How does a small protein grip a surface where greasy side chains lie among charges and exposed backbone? Hydrophobic groups need close-fitting cover, while any polar group cut off from water needs a new partner. The target here, a response regulator receiver domain-containing protein from Parapedobacter, poses both problems at once.

Target sequence: MNILIIEDEQLAVYMVSQQLRRLKPNAQIIGIKDSVASSVEWLTEHAAAPDLIIMDIGLADGQSFDIFDQTSVKCPVIFLTSHEEYALKAFALKNSLGYLLKPVKKEELEAALAKFDHMMEFFKYRQDVIV

The starting design is an 80-residue minibinder: GSLTIEEIIEIARKRLGPKVFEEHPELAEEIIRAYAKNIFELIDDDDDDDDDDEAEEFLLFLLEFFFDDLEKVLKRLARQ

Computed backbone of the complex, before any changes:
């Protein structure tokens, strides 16, 4: 499982990364982006690479919602943010899997990842080609 | 048989309770409508016309986690 992290605070990146390694030891963090601009550039080149994006809303150069207007996002997104006021906008996005308010408890992240796993099993079961 | 958006709103009202839901009822309904629309499109895009019970179980699974997220958002907003 390939994970992209979009977060501009280094401590937050470290904490999420450590929790992800404990909860999903076989997952790979394939990118860490700290801005709307760098995220758009990365996703424009690697649109199909991530299986999951963990995304803060507030970034130094704008809101991460602007990413969806500038490039293709083709995987589920878990919002991990201190901003409760953007829930309507977040849940209006087709990609929205979860909306976790900082500070995030371990069990809340674990539940969101379990939701992701169940969603992937649902689509994998229906779309698998038997070899 | 399919679950409607109005039924999802009523389920959310009962699940969250009147104190949480009725603090921001219009916002809660707007969020539920936005999410339900996306989930209905997700299930419909899967083109599974042969297993309605599995799709309904999947919908209820997604809704339960969504209600947990919604509850926390509404409680945080009520503190302001």
């Amino acid at each position: 499982m390939n994970i992209l992290i979009i977060e501009d605070e280094q401590l937050a990146v470290y904490m999420v990364s450590q929790q992800l390694r404990r909860l999903k030891p076989n997952a790979q963090i394939i990118g860490i982006k700290d801005s709307v601009a760098s995220s758009v550039e990365w996703l424009t080149e690697h649109a199909a690479a991530p299986d999951l994006i963990i995304m803060d809303i507030g970034l130094a150069d704008g809101q991460s919602f602007d990413i969806f207007d500038q490039t293709s996002v083709k995987c589920p997104v878990i919002f991990l943010t201190s901003h409760e006021e953007y829930a309507l906008k977040a849940f209006a996005l087709k990609n929205s899997l979860g909306y976790l308010l900082k500070p995030v408890k371990k069990e809340e992240l674990e539940a969101a990842l379990a939701k992701f796993d169940h969603m992937m099993e649902f689509f994998k079961y229906r779309q698998d080609v038997i070899v | 048989g399919s679950l409607t958006i109005e039924e999802i709103i009523e389920i959310a009202r009962k699940r969250l309770g009147p104190k949480v839901f009725e603090e921001h009822p219009e916002l809660a309904e707007e969020i539920i409508r936005a999410y339900a629309k996306n989930i209905f499109e997700l299930i419909d895009d899967d083109d599974d016309d042969d297993d309605d019970d599995e799709a309904e179980e999947f919908l209820l699974f997604l809704l339960e986690f969504f209600f947990d997220d919604l509850e926390k958002v509404l409680k945080r907003l009520a503190r302001q």

All structures and binding changes here are computed, reflecting how a predictive model judges each variant's interface, and none is measured. Every mutation is in the binder, and every residue numbered above 80 belongs to the target.

Initially, the binder's helix 3 runs past target L88, F91, A92 and F123, while helix 4 meets a stretch from E84 and Y99 to K115 and F122. Each mutant is made from the running best and compared with it, beginning with the starting design.

What does S2L/E30R, written hereafter in the style S2→L/E30→R, do to binding?

Result: Predicted affinity rises, and both mutations are carried forward. Position 2, in a loop, has no lasting target contact as either residue. On helix 3, R30 lies against target L88 as E30 did, and binder L27 now joins it. Better cover of that leucine may explain the gain, though neither mutation is tested alone.

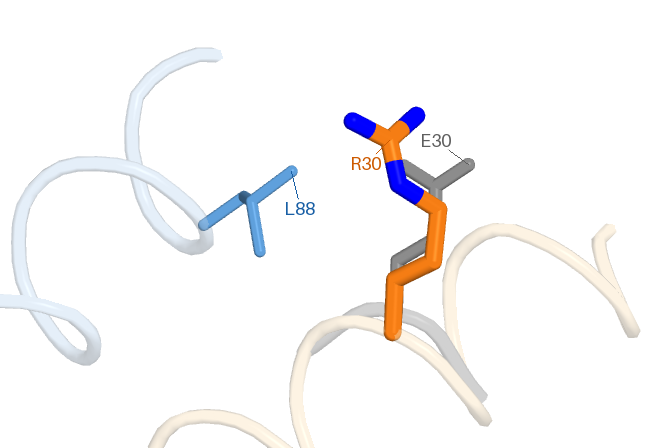
E30→R beside target L88, with the old side chain in gray, the new one in orange and target residues in blue. Each close-up shows one of several predicted models, with close polar atoms joined by dashes; only those that persist from model to model count as bonds in the text.

How does A34→F/F61→N fare?

Result: It scores far below the running best. The model cannot place this binder reliably, so only the old contacts offer clues. A34 sat against target A92, where a phenyl ring may not fit, and F61 covered K115 and H118, which a small polar asparagine would do poorly.

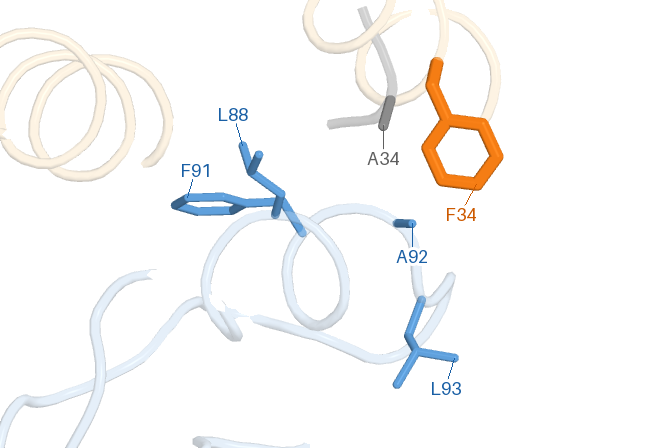
A34→F with target L88, F91, A92 and L93.

What follows from F66→W/R76→V, both on helix 4?

Result: Predicted affinity falls sharply, and the binding mode becomes uncertain. F66 rested on target F91, while R76 lay along E84 and L101 and hydrogen-bonded to the K102 backbone. Valine cannot make that side-chain bond, and tryptophan may crowd F91.

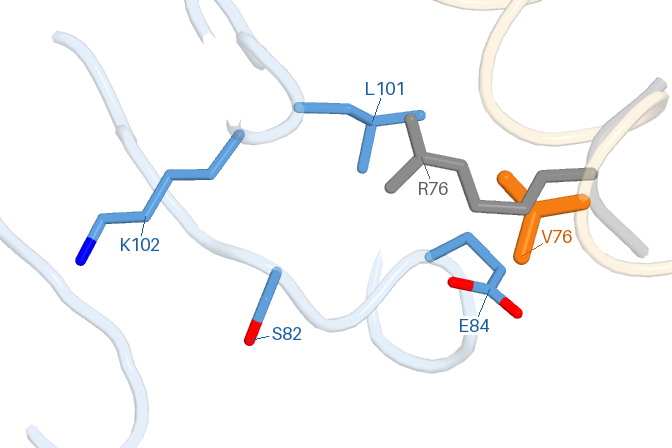
R76→V laid onto the earlier design's pose, with target S82, E84, L101 and K102.

What about F66→I/L77→Y?

Result: The pair is predicted to be strongly deleterious, with no dependable complex to inspect. Isoleucine removes the ring that met target F91, and tyrosine puts a larger one where L77 touched E84. Either change of shape could spoil the fit.

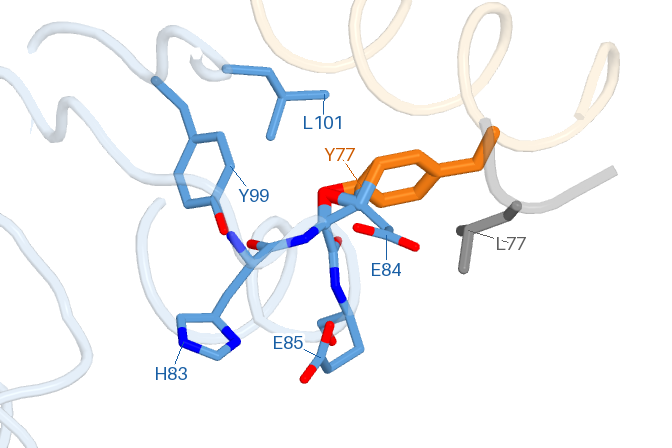
L77→Y with target H83, E84, E85, Y99 and L101.

How does the binder respond to E41→P/F58→T?

Result: It is predicted to bind far more weakly, in no clear orientation. E41 formed a salt bridge with target K94, and F58 lay across H118, M119 and F122. Proline removes the charge and may distort helix 3, while threonine offers much less hydrophobic surface than phenylalanine.

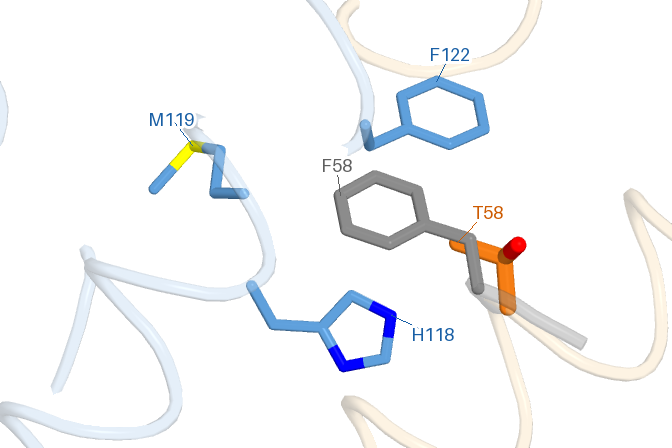
F58→T laid onto the earlier design's pose, with target H118, M119 and F122.

What is the effect of A34→I/F58→Y?

Result: This mutant also scores far below the running best and has no trustworthy placement. Isoleucine adds branched bulk opposite target A92. Tyrosine keeps the ring at 58 but brings a hydroxyl to the largely nonpolar patch around M119 and F122, where it may lack a partner.

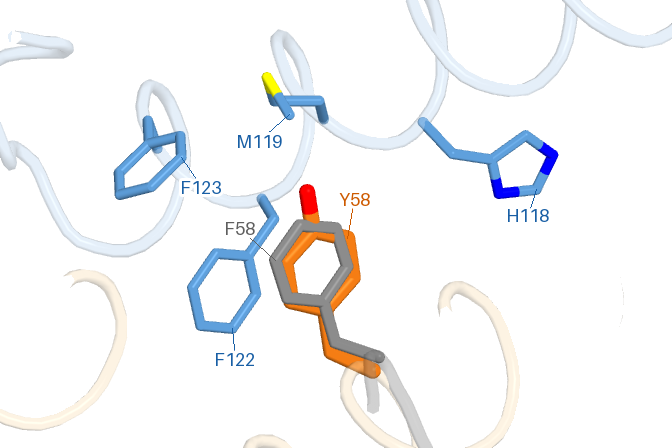
F58→Y with target H118, M119, F122 and F123.

Where does L42→I/I43→Y/D48→V leave the design?

Result: The set is predicted to be neutral and is not kept. I42 meets target F123 as leucine did. Position 43 loses a glancing contact with R126, and loop position 48 gains one. Binder D52 replaces D46 as a salt-bridge partner of R126, suggesting that nearby acids can stand in for one another.

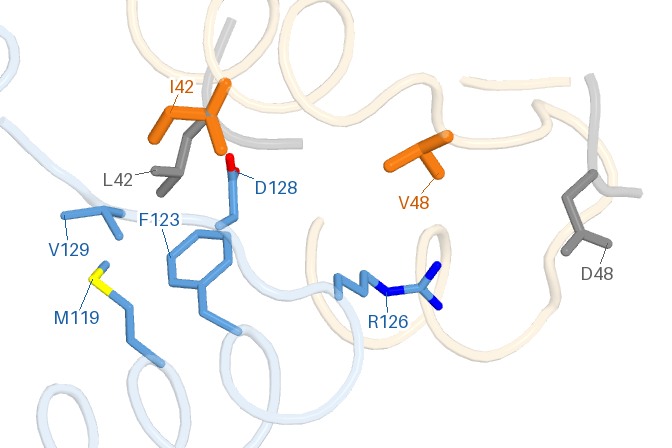
L42→I and D48→V near target M119, F123 and R126.

How does L16→F/F65→T compare?

Result: It is expected to hurt considerably. Position 16, on helix 1, stays off the target. F65 touched target A111 and K115, whereas T65 contacts only K115, adding a hydrogen bond. Binder D69, L70 and V73 move onto F91, Y35 loses both F91 and K115, and R30 leaves L88. The binder appears to shift, perhaps because of the threonine or because F16 alters its own fold.

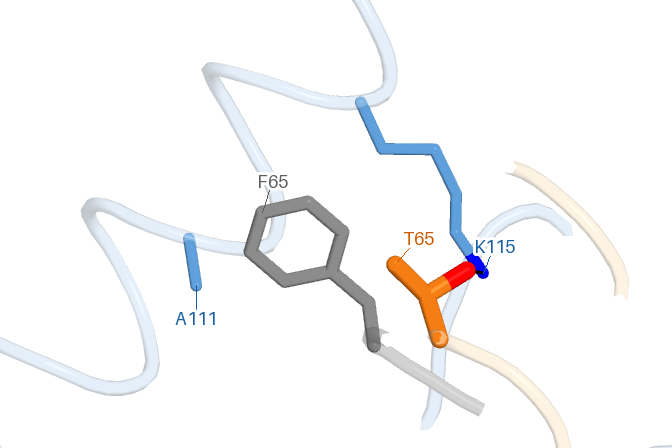
F65→T with target A111 and K115.

What happens with E41→L/V73→P?

Result: Predicted affinity drops steeply, and the model settles on no reliable arrangement. Leucine cannot preserve the salt bridge to target K94. V73 nestled against E84, A87 and Y99, and proline, lacking a backbone NH, may kink helix 4 at that spot.

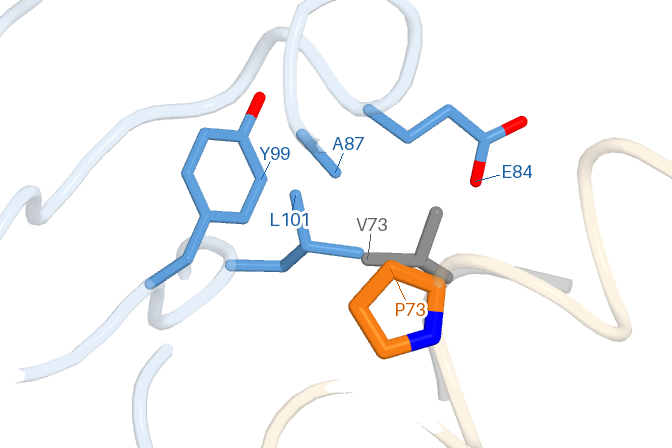
V73→P with target E84, A87, Y99 and L101.

What does D46→A/D69→E/V73→I do?

Result: It scores above the running best, and all three mutations are carried forward. A46 exchanges a salt bridge with target R126 for nonpolar contact with F123. E69 retains the hydrogen bond that D69 made to the Y99 backbone and, one carbon longer, lies along G98 and L100 and pairs with K115. I73 keeps A87 and Y99 while trading E84 for L101.

Elsewhere, binder F61 gains A114 and K72 gains L101, including a backbone hydrogen bond, while Y35 loses its bond to K115. The added reach at 69 is an attractive explanation, but the credit belongs to the set.

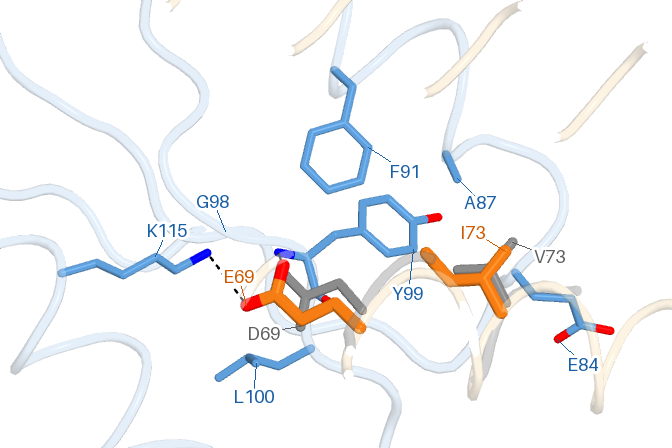
D69→E and V73→I with target A87, G98, Y99, L100 and K115.

How does L27→W/L42→Y/F65→W fare?

Result: The mutant is predicted to bind much more weakly, and its position on the target is unresolved. L27 touched target L88, L42 touched F123, and F65 touched A111 and K115. Enlarging all three may prevent the helices from seating.

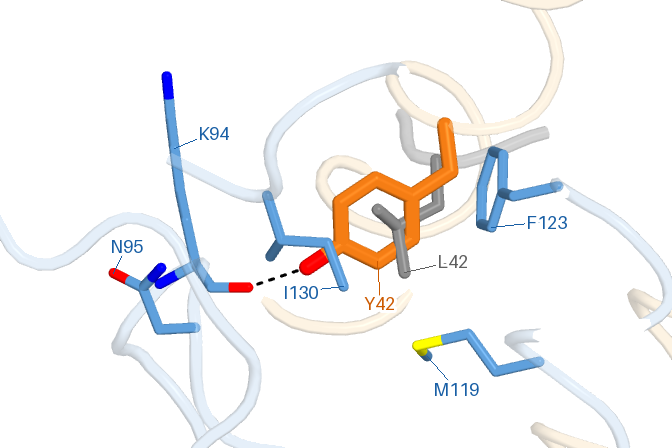
L42→Y with target K94, N95, M119 and F123.

What comes of I31→M/R76→Y?

Result: Predicted affinity falls a long way, leaving no credible model of the complex. I31 fitted against target L88 and F91, and flexible methionine may fill that space less well. Tyrosine lacks the charged, flexible arm with which R76 passed E84 and L101 to reach the K102 backbone.

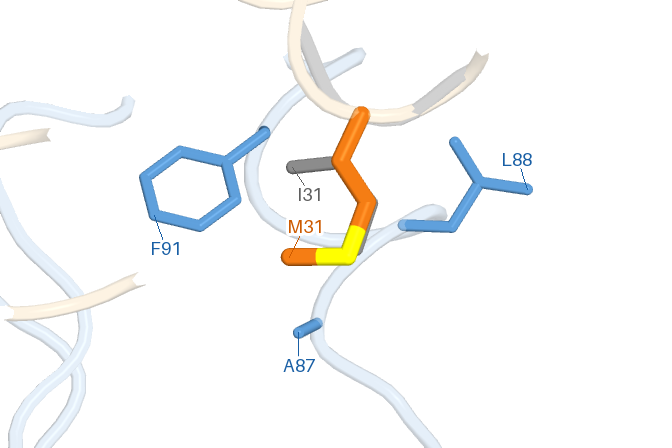
I31→M with target A87, L88 and F91.

How does F65→G/K72→R, both on helix 4, compare?

Result: The pair is predicted to be beneficial and becomes the running best. G65 gives up target A111 and only grazes K115. R72 keeps the salt bridge to E108 and now lies against that residue, but loses the lysine's contacts with L101, as does I73.

The contacts do not readily explain the gain, particularly as glycine usually destabilizes helices. Arginine may suit E108 better, or removing the ring may ease the fit. Since this design manages without the ring, its loss alone is unlikely to explain the earlier T65 mutant.

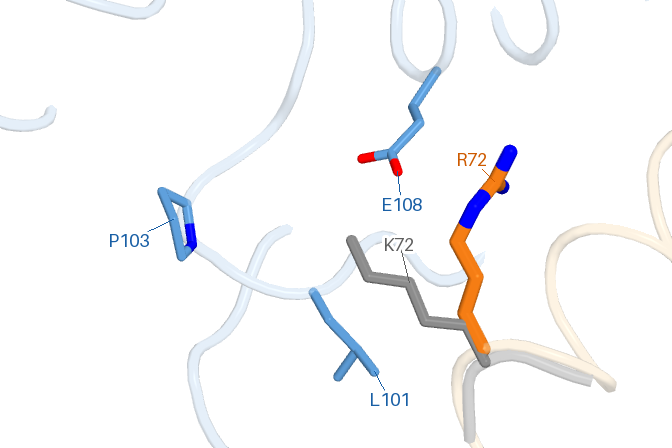
K72→R with target L101, P103 and E108.

What is the effect of N38→Q/E69→N?

Result: It is expected to hurt badly. N38 hydrogen-bonded to the backbone of target F91 and L93, while the longer Q38 bonds to A92 and L93. N69 merely brushes Y99 and L100, losing both the Y99 backbone bond and the K115 salt bridge. Binder Y35 also loses a bond to the L97 backbone, although R72 gains one to L101. The lost anchoring at 69 seems the likelier cause.

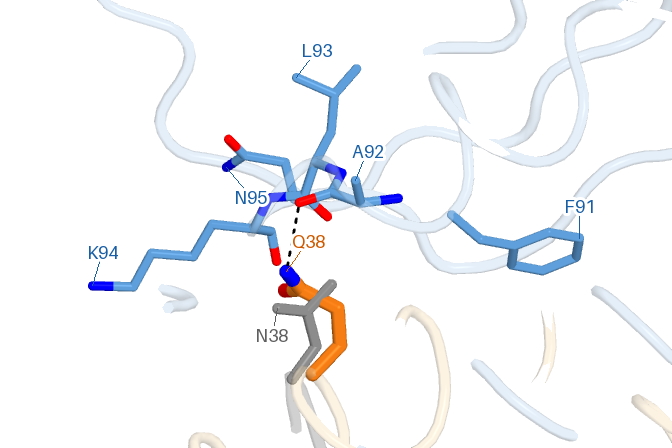
N38→Q with target F91, A92, L93, K94 and N95.

What about F61→Y/L77→V?

Result: Predicted affinity is essentially unchanged, so the running best stays. Y61 covers target A114, K115 and H118 as phenylalanine did, and V77 still meets E84, though binder L27 slips off L88. These partly polar surroundings may accommodate a hydroxyl at 61.

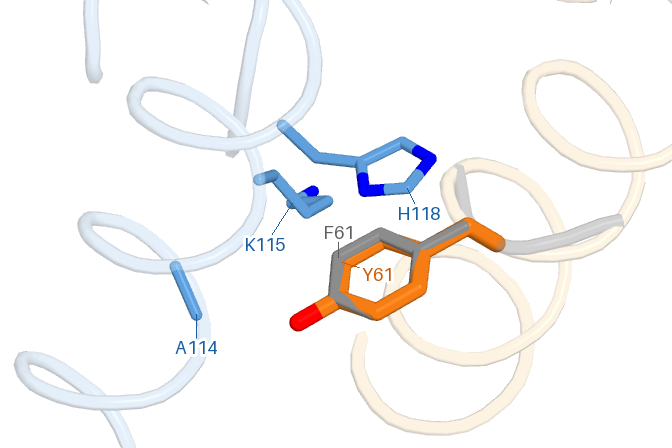
F61→Y with target A114, K115 and H118.

How does D45→N/F66→W fare?

Result: It scores well below the running best, a large loss. Position 45 has no persistent target contact before or after. W66 still meets target F91, but binder Y35 loses its bond to the L97 backbone. The bigger ring is the more plausible culprit, since every mutant altering F66 has fared poorly, though always alongside another change.

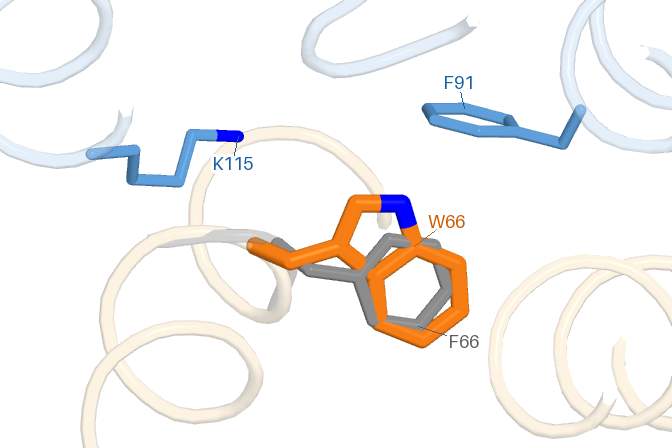
F66→W with target F91 and K115.

What do the loop mutations L3→P/Q80→R do?

Result: They are predicted to be neutral and are left behind. Position 3 remains away from the target. R80 replaces a hydrogen bond to target E84 with salt bridges to E84 and E85. Ion pairs at a mobile chain end may add little, because water competes for them.

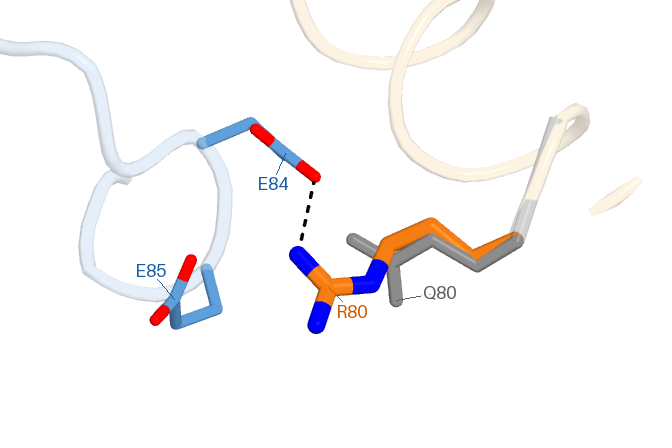
Q80→R with target E84 and E85.

What follows from Y35→E/L42→W, both on helix 3?

Result: Predicted affinity falls, and the pair is not kept. W42 retains target F123, spreads over N95, S96, L97 and M119, and hydrogen-bonds to N95. E35 bonds to Y99 but gives up the tyrosine's contact with F91 and its bond to the L97 backbone. The rest of the interface rearranges: binder L70 gains F91, I73 gains E84, E69 moves from L100 toward Y99, R30 leaves L88, and N38 loses its bond to F91. The new contacts apparently fail to compensate for those lost.

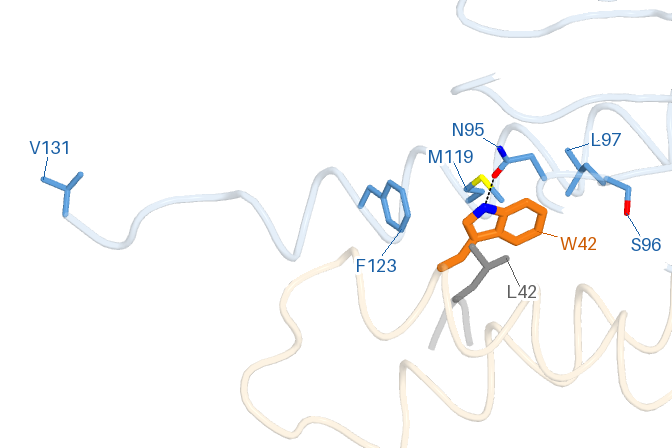
L42→W with target N95, S96, L97, M119 and F123.

The best design overall carries S2→L/E30→R/D46→A/F65→G/D69→E/K72→R/V73→I. It is predicted to bind far more tightly than the start, with a confidently modelled interface.

Final sequence: GLLTIEEIIEIARKRLGPKVFEEHPELAERIIRAYAKNIFELIDDADDDDDDDEAEEFLLFLLEGFFDELERILKRLARQ

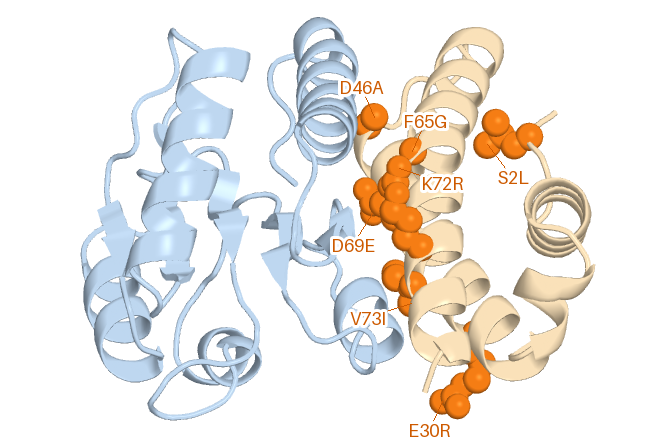
The final complex, with the target pale blue, the binder pale orange and side chains that differ from the start as orange spheres.

What, then, does this target want? Since mutations always came in groups, preferences at single positions are inferences. The predictions favor close hydrophobic cover of two patches. Around target L88, F91 and A92, the binder supplies L27, the arm of R30, I31, a small A34, and the rings of Y35 and F66. Along the target helix from A114 to F123, it supplies F58, phenylalanine or tyrosine at 61, leucine or isoleucine at 42, and A46. I73 adds a branched aliphatic group against A87 and Y99.

The predictions also favor polar side chains long enough to meet their partners precisely. Binder Y35, N38, E69 and R76 hydrogen-bond to the target backbone, while E69 pairs with K115, R72 with E108, and E54 with R126. Position 65 can do without a side chain, and the chain ends appear tolerant.

They weigh against bulk at 34, replacing the phenylalanines at 58 and 66, proline within the binding helices, and enlarging several contact residues at once. Nor do they favor giving up the backbone bonds at 35, 69 or 76, even when new contacts appear elsewhere.